# Mutating a minibinder against FliW

The target is the flagellar assembly factor FliW from a Syntrophomonadaceae bacterium.

Target sequence: MIIKTARFGELDVGEQDIVEFNPGLLGFEKLTRYILMDIAEIPDFKWLQSIDEPNLAFLLVDPFTIKKSYCVELSDDVVNKLEIKEPEQVLVYTIVTVPKSGFKNATTNLVGPLIINWLRKKGKQIIFERDSNSIRYPLISNDSRKLNYGG

Starting binder sequence: KWIIYDEDGVEMSPELIELILELIAIQFDNDDDDFETEEIKKKLKEKLKEFRKKKKRRVIVLERQ

This is the structural model for those sequences.
């Protein structure tokens, strides 16, 4: 089918490529249908484009390439609802926010990861209490403190 | 409960992340074919090759705790 997107124009989407988030992401609970789009030669980042809302797309990153010690806790209920049976079915992403101040201040939300069973095309945003300071985890380190020496 | 992690997790360098985000930002400004954009693409290819030597594949582990 053909969908409209603000960023990518018109896209031809196969129904088998649609990932269902039921409910949708936090704040967008009624928007349940998405496609996961590759960014050429950069497999650690993806776009998650809403099928039904052309202006809504999320930039995603593989959080294990940002913080290698990262882990996610899932309840049995979530594993069953996503029909996860093998680790190879599982994709994990976190949402990247790029503020108006520019991409050097980009952060990712380690508290609210997206868990996707790619085989079954089912996804869910998980919210768990770990450390509230991780909601805005910086992607790029700030080196300004290194310039503030007694000189 | 279940724990998901990447057994072979390797972090991207800050420089690599900066190049990726810079290129993503450029694609929406219609500047993607200028000389500076091509230099960024060249640096990105070099840094991605270095990263991929360290991170050969994703190894997701799903463990019951």

Every structure and outcome here is a computed prediction, and none comes from an experiment.

## The first strand and first helix

What do the mutations I4F and F28W do to the starting binder, our first incumbent? Its I4 pairs backbones with FliW's V72 and rests on L74, while its F28 lies against FliW's R7 and W47. The mutant ranks far lower. Both new rings keep those contacts, and F4 adds target P87 and V90, but binder I60 leaves target F64. The extra bulk may displace neighboring side chains.

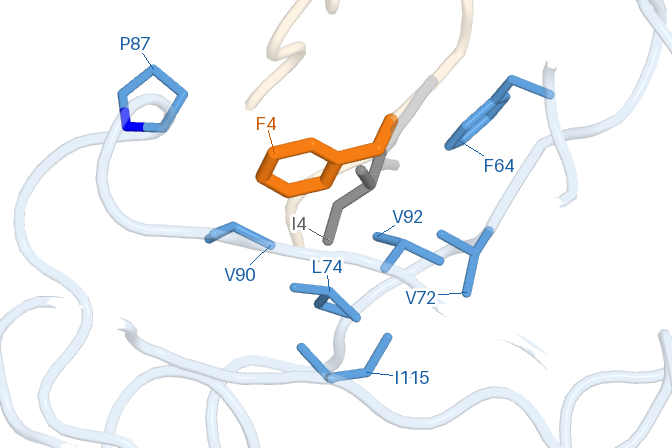
I4F near target V72, L74, P87 and V90, with the old side chain gray, the new one orange and the target blue. In every panel, a dashed line is a polar contact in that particular model; the text goes by what most predictions agree on, which may be fewer bonds.

How about D6V, G9Q, L21V and E22V? Binder D6 touches FliW's F64, G9 grazes F64 and K68, L21 meets F45 and F103, and E22 lies on F103. This combination underperforms in silico. Q9 settles against F64 and K68, but V21 no longer reaches F45, so the shorter side chain may leave a hydrophobic patch underfilled.

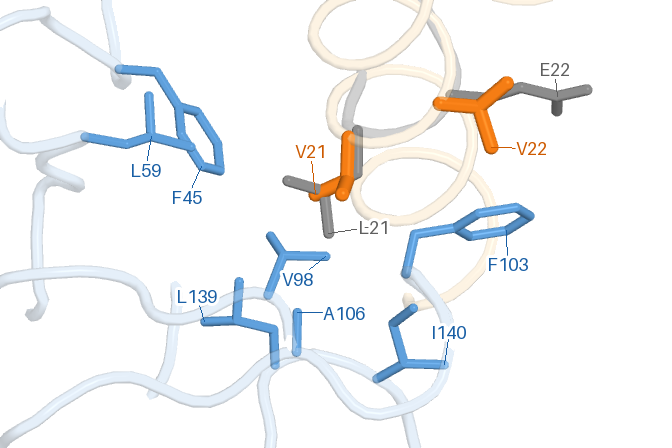
L21V and E22V near target F45, F103 and L139.

## The strand's tip and the second helix

Do K1H, L48H, K55Y and R58K change anything? Binder K1 forms a salt bridge with FliW's E73, K55 rests on T65, L48 skims E41 and I42, and R58 skims L91 and V92. The mutant ranks about level, so the incumbent stays. The E73 bridge disappears, but H48 hydrogen-bonds to target D44 and K58 pairs with D62, so gains may offset the loss.

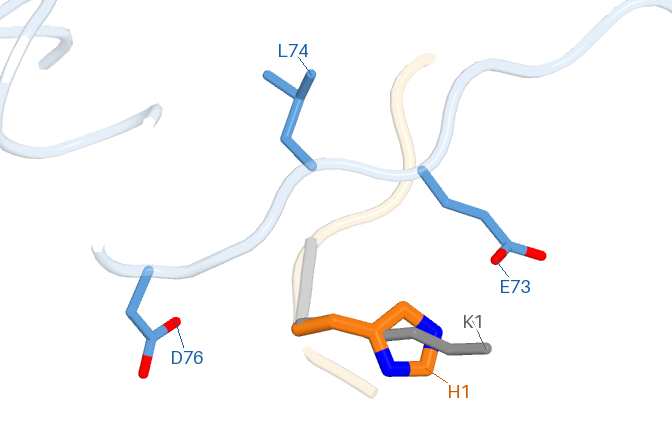
K1H beside target E73, L74 and D76.

What happens with E11Q and L48R? Binder E11 runs along FliW's T65 to K68 and hydrogen-bonds to the K68 backbone, while L48 hardly reaches the target. The pair is computed to be unfavorable. Q11 adds a hydrogen bond to target I66's backbone, and R48 touches P43, so the contacts don't explain the drop. Losing a negative charge near the target's lysines is one possibility.

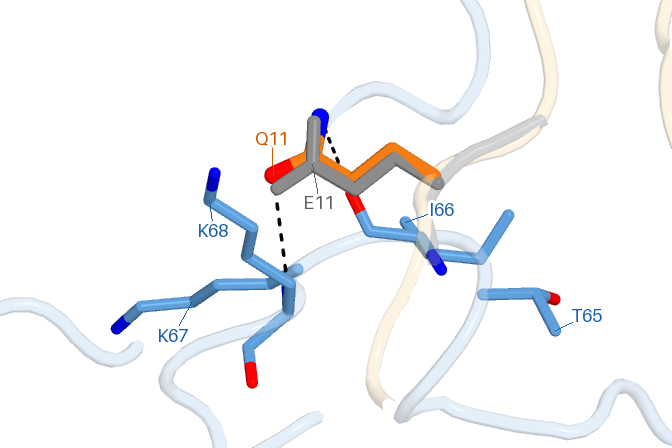
E11Q along target T65, I66, K67 and K68.

And L48K with I60T? Here the loosely engaged L48 changes along with the second strand's I60, which leans on FliW's F64. The mutant ranks lower. K48 hydrogen-bonds to target E41's backbone, but T60 lets go of F64 and only brushes P87. Threonine is probably too small and polar for this spot.

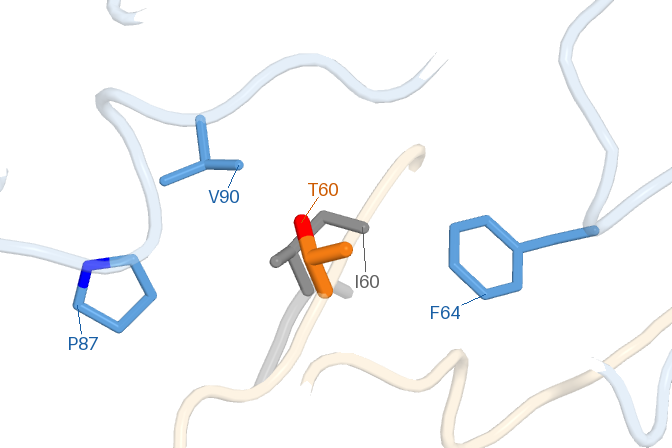
I60T near target F64, P87 and V90.

## Contacts around the binder

What comes of E22I, F28I, R52I and R64I? The original residues meet FliW's F103, its R7 and W47, its P43 and its D76, respectively, the last through a salt bridge. In silico, the mutant underperforms. I22 stays on F103, but I28 keeps only W47, and I52 and I64 find no lasting partner. The lost reach and charge pairing could both matter.

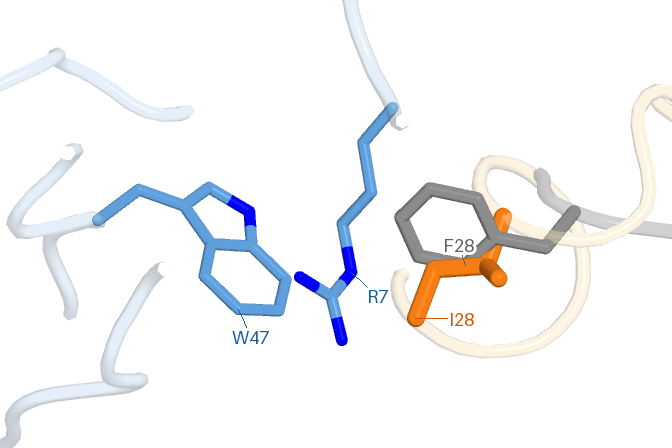
F28I beside target R7 and W47.

How does the binder respond to D6E, I20P, F28L and I60Q? D6 and I60 both touch FliW's F64, I20 covers I42 and F45, and F28 sits on R7 and W47. The set is computed to be strongly unfavorable. E6 lies near the like-charged target D62, L28 retains only R7, and Q60 disengages. P20 keeps its contacts, but proline lacks the backbone NH a helix needs and may distort it. The blame can't be pinned on one mutation.

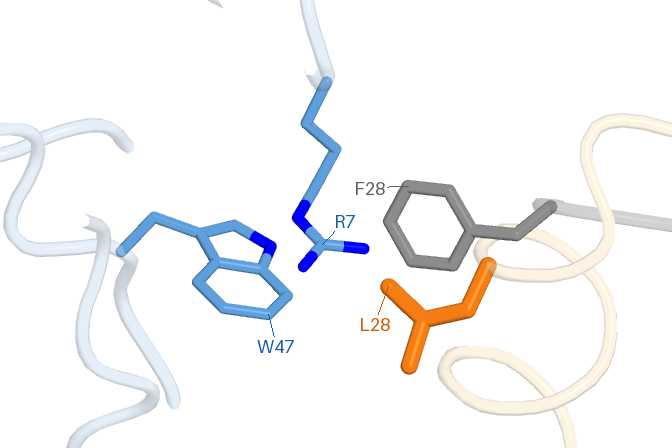
F28L next to target R7 and W47.

What about I3L, M12K, R52K and R58A? Binder I3 touches FliW's E73, M12 touches D44 and pairs backbones with T65, R52 rests on P43, and R58 is scarcely involved. This mutant ranks far lower, and the prediction cannot place it reliably on the target. There are no contacts to interpret, though charging the hydrophobic position 12 is a plausible culprit.

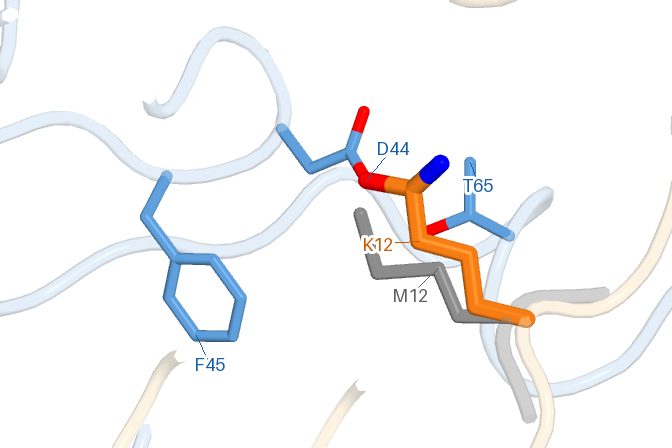
M12K near target D44, F45 and T65.

## The loops and strands around FliW's F64

What follows from G9A and K55R? Binder G9 only grazes FliW's F64 and K68, and K55 rests on T65. The mutant outperforms in silico and becomes the incumbent, carrying both mutations forward. A9 nestles against F64 and K68, while R55 keeps T65 and forms salt bridges with target D44 and D62. A methyl group likely fills a small gap, and arginine's broad charged tip suits the acidic pair, though their separate effects are unknown.

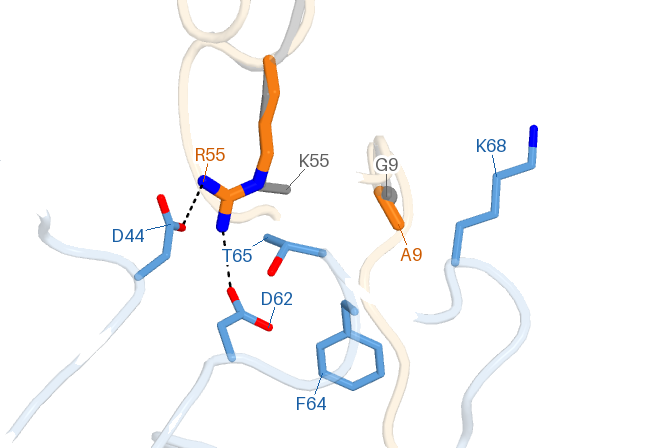
K55R and G9A among target D44, D62, F64, T65 and K68.

Where do I4P and F51W take the new incumbent? I4 pairs backbones with FliW's V72 and touches L74, and F51 lies on T65. The result ranks much lower. W51 gains a hydrogen bond to target D44, but P4, though still against V72 and L74, loses the backbone bond. Proline cannot donate one, which probably disrupts the strand pairing between the proteins.

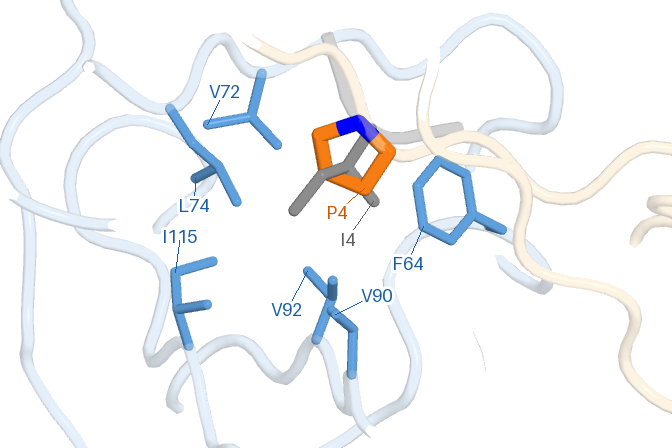
I4P beside target V72, L74 and V92.

How do A9N and L62H fare? Binder A9 sits against FliW's F64 and K68, and L62 against P87. Together they underperform badly in silico. N9 keeps only K68, and H62 holds no stable contact. Both swaps put polar groups where nonpolar ones met target rings, which may be the cost.

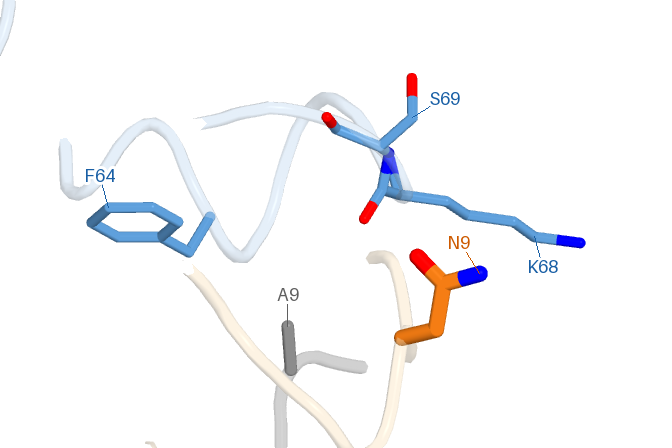
A9N near target F64, K68 and S69.

What is the effect of K1S, W2Y, I3R and R52L? K1 forms a salt bridge with FliW's E73, W2 meets L74, D76 and V79, I3 touches C71 and E73, and R52 touches P43 and pairs with D44. The ranking is essentially unchanged, and the incumbent stays. S1 hydrogen-bonds to E73 and D76, Y2 keeps V79 and the backbone bond to L74, R3 keeps C71, and L52 detaches. Preserved backbone pairing may explain the tolerance.

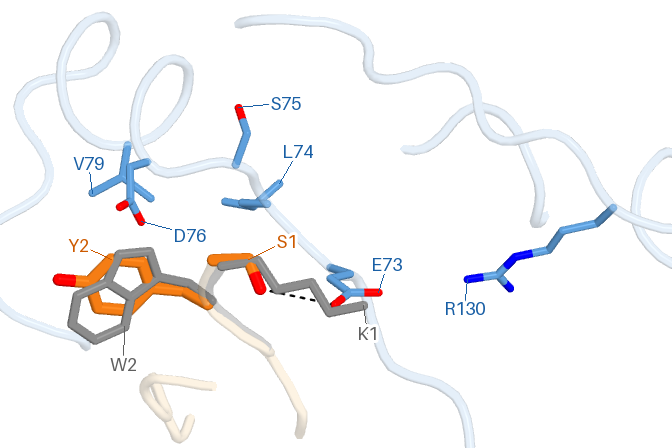
W2Y and K1S near target E73, L74, D76 and V79.

Do D6Q and L62F shift the balance? Binder D6 touches FliW's F64 but lies near the similarly charged D62, while binder L62 rests on P87. The pair is computed to be roughly neutral and is not kept. Q6 removes the charge conflict and F62 spreads onto target V79 and I84, but binder I3 and A9 lose contacts, perhaps cancelling the gains.

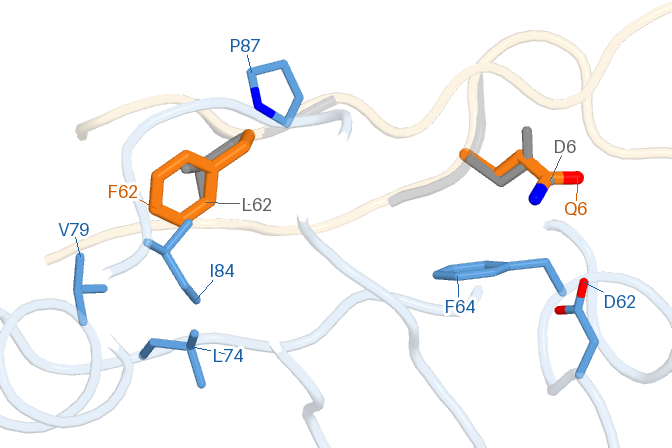
L62F and D6Q near target D62, F64, V79, I84 and P87.

## The helices and the loop leading into them

What do A9D, E18D, I24R and I60Y bring? A9 touches FliW's F64 and K68, E18 touches F103 and I140, I24 sits on I39 and L59, and I60 on F64. The mutant falls far lower in the ranking, with no trustworthy docked arrangement. Any explanation is tentative, but arginine at 24 and aspartate at 9 would both press charges against hydrophobic side chains.

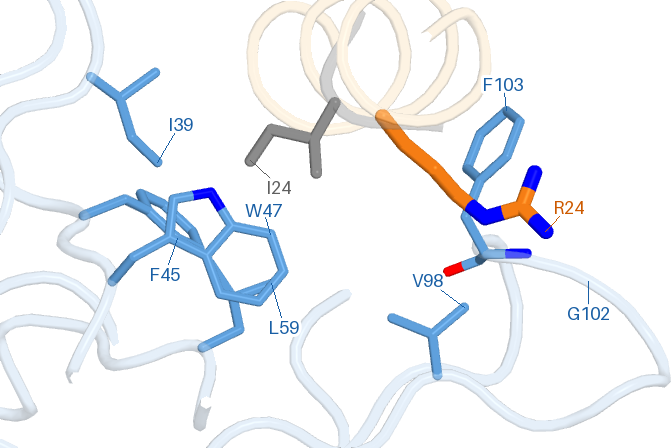
I24R, overlaid on the incumbent's pose, near target I39, F45, W47 and L59.

Does anything move with V10L and L23I? Binder V10 just brushes FliW's F64 and T65, and L23 just brushes I42. The mutant performs about the same in silico, leaving the incumbent in place. L10 stays marginal and I23 has no consistent contact, as might be expected of conservative swaps at the rim.

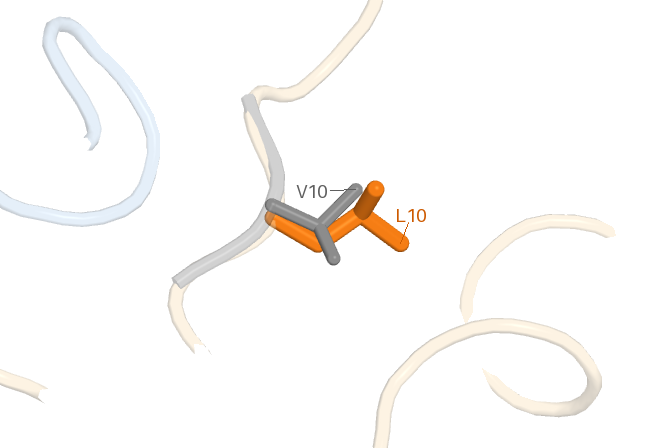
V10L, with no target residue close enough to be drawn.

How does the combination of K1S, E11D, I17V and F28L turn out? K1 pairs with FliW's E73, E11 spans T65 to K68, I17 touches L139 and I140, and F28 touches R7 and W47. It is computed to be favorable, and all four mutations pass into a new incumbent.

S1 hydrogen-bonds to E73 and, through its backbone, to D76. D11 keeps only K68, backbone hydrogen bond included, while V17 and L28 retain their partners. Binder V10 gains a backbone bond with target F64, so the shorter aspartate may let the loop settle closer. No mutation earns individual credit, and K1S and F28L have both appeared in mutants that did not advance.

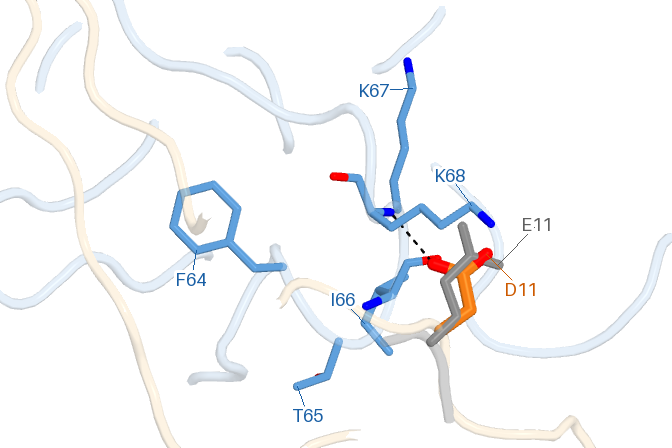
E11D beside target F64, T65, I66, K67 and K68.

What results from L21M, L44F, L48I and R52F? L21 touches FliW's F103 and L139, L44 rests on I42, L48 skims E41, and R52 touches P43 and pairs with D44. The mutant underperforms by a wide margin in silico. M21 adds target F45 and I48 reaches I42, but F44 disengages, F52 cannot form the salt bridge, and binder F51 and V10 lose their hold on target T65 and F64. R52L also removed that bridge in a level-ranking mutant, so a bulkier second helix shifting the fit seems likelier.

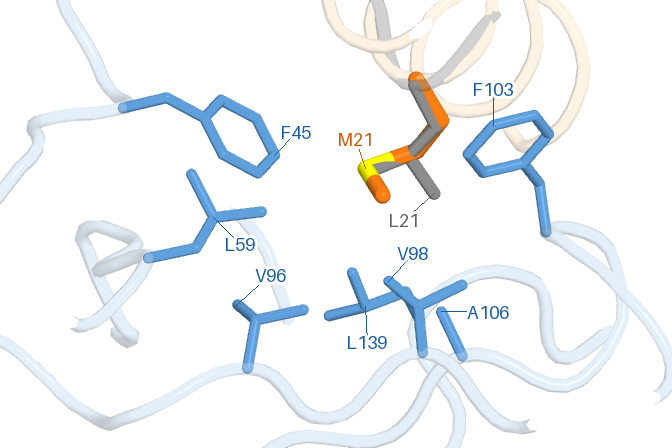
L21M among target F45, F103 and L139.

## What FliW wants from a binder

The best design overall carries K1S, G9A, E11D, I17V, F28L and K55R. It ranks higher than the start, and its interface is predicted with confidence.

Final binder sequence: SWIIYDEDAVDMSPELVELILELIAIQLDNDDDDFETEEIKKKLKEKLKEFRKKRKRRVIVLERQ

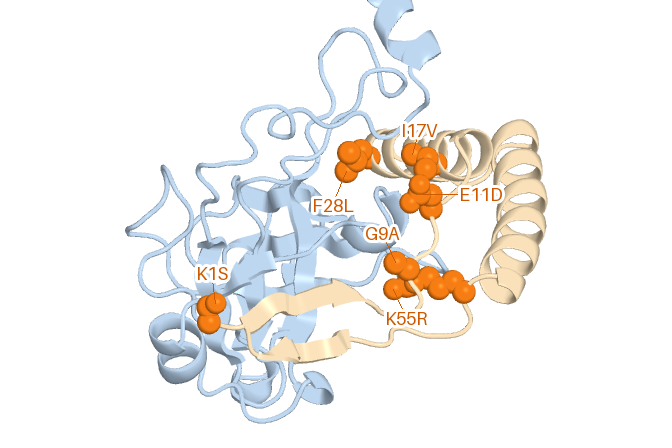
The final complex, with the target pale blue, the binder pale orange and side chains that differ from the start as orange spheres.

The predictions favor a binder whose positions 2 and 4 pair backbones with FliW's L74 and V72, with an aromatic at 2 and isoleucine at 4. In the following loop, they favor a small alanine at 9, an acidic residue at 11 beside target K68, and backbone bonds from 10 and 12 to target F64 and T65.

Along the first helix, the preferred design uses aliphatic side chains at 17, 20, 21, 24 and 28 to cover target L139, F45, F103, L59 and W47. Its second strand keeps hydrophobic residues at 60 and 62 against target F64 and P87. Arginines supply the opposite charge for FliW's acids, with R55 meeting D44 and D62, and R64 meeting D76.

Most mutations came in groups, so the warnings are inferences. The predictions argue against proline in the pairing strand or first helix, a large ring at 4, and polar or charged replacements at 9, 12, 24 and 60. They favor preserving backbone pairing and a close fit over simply adding contacts.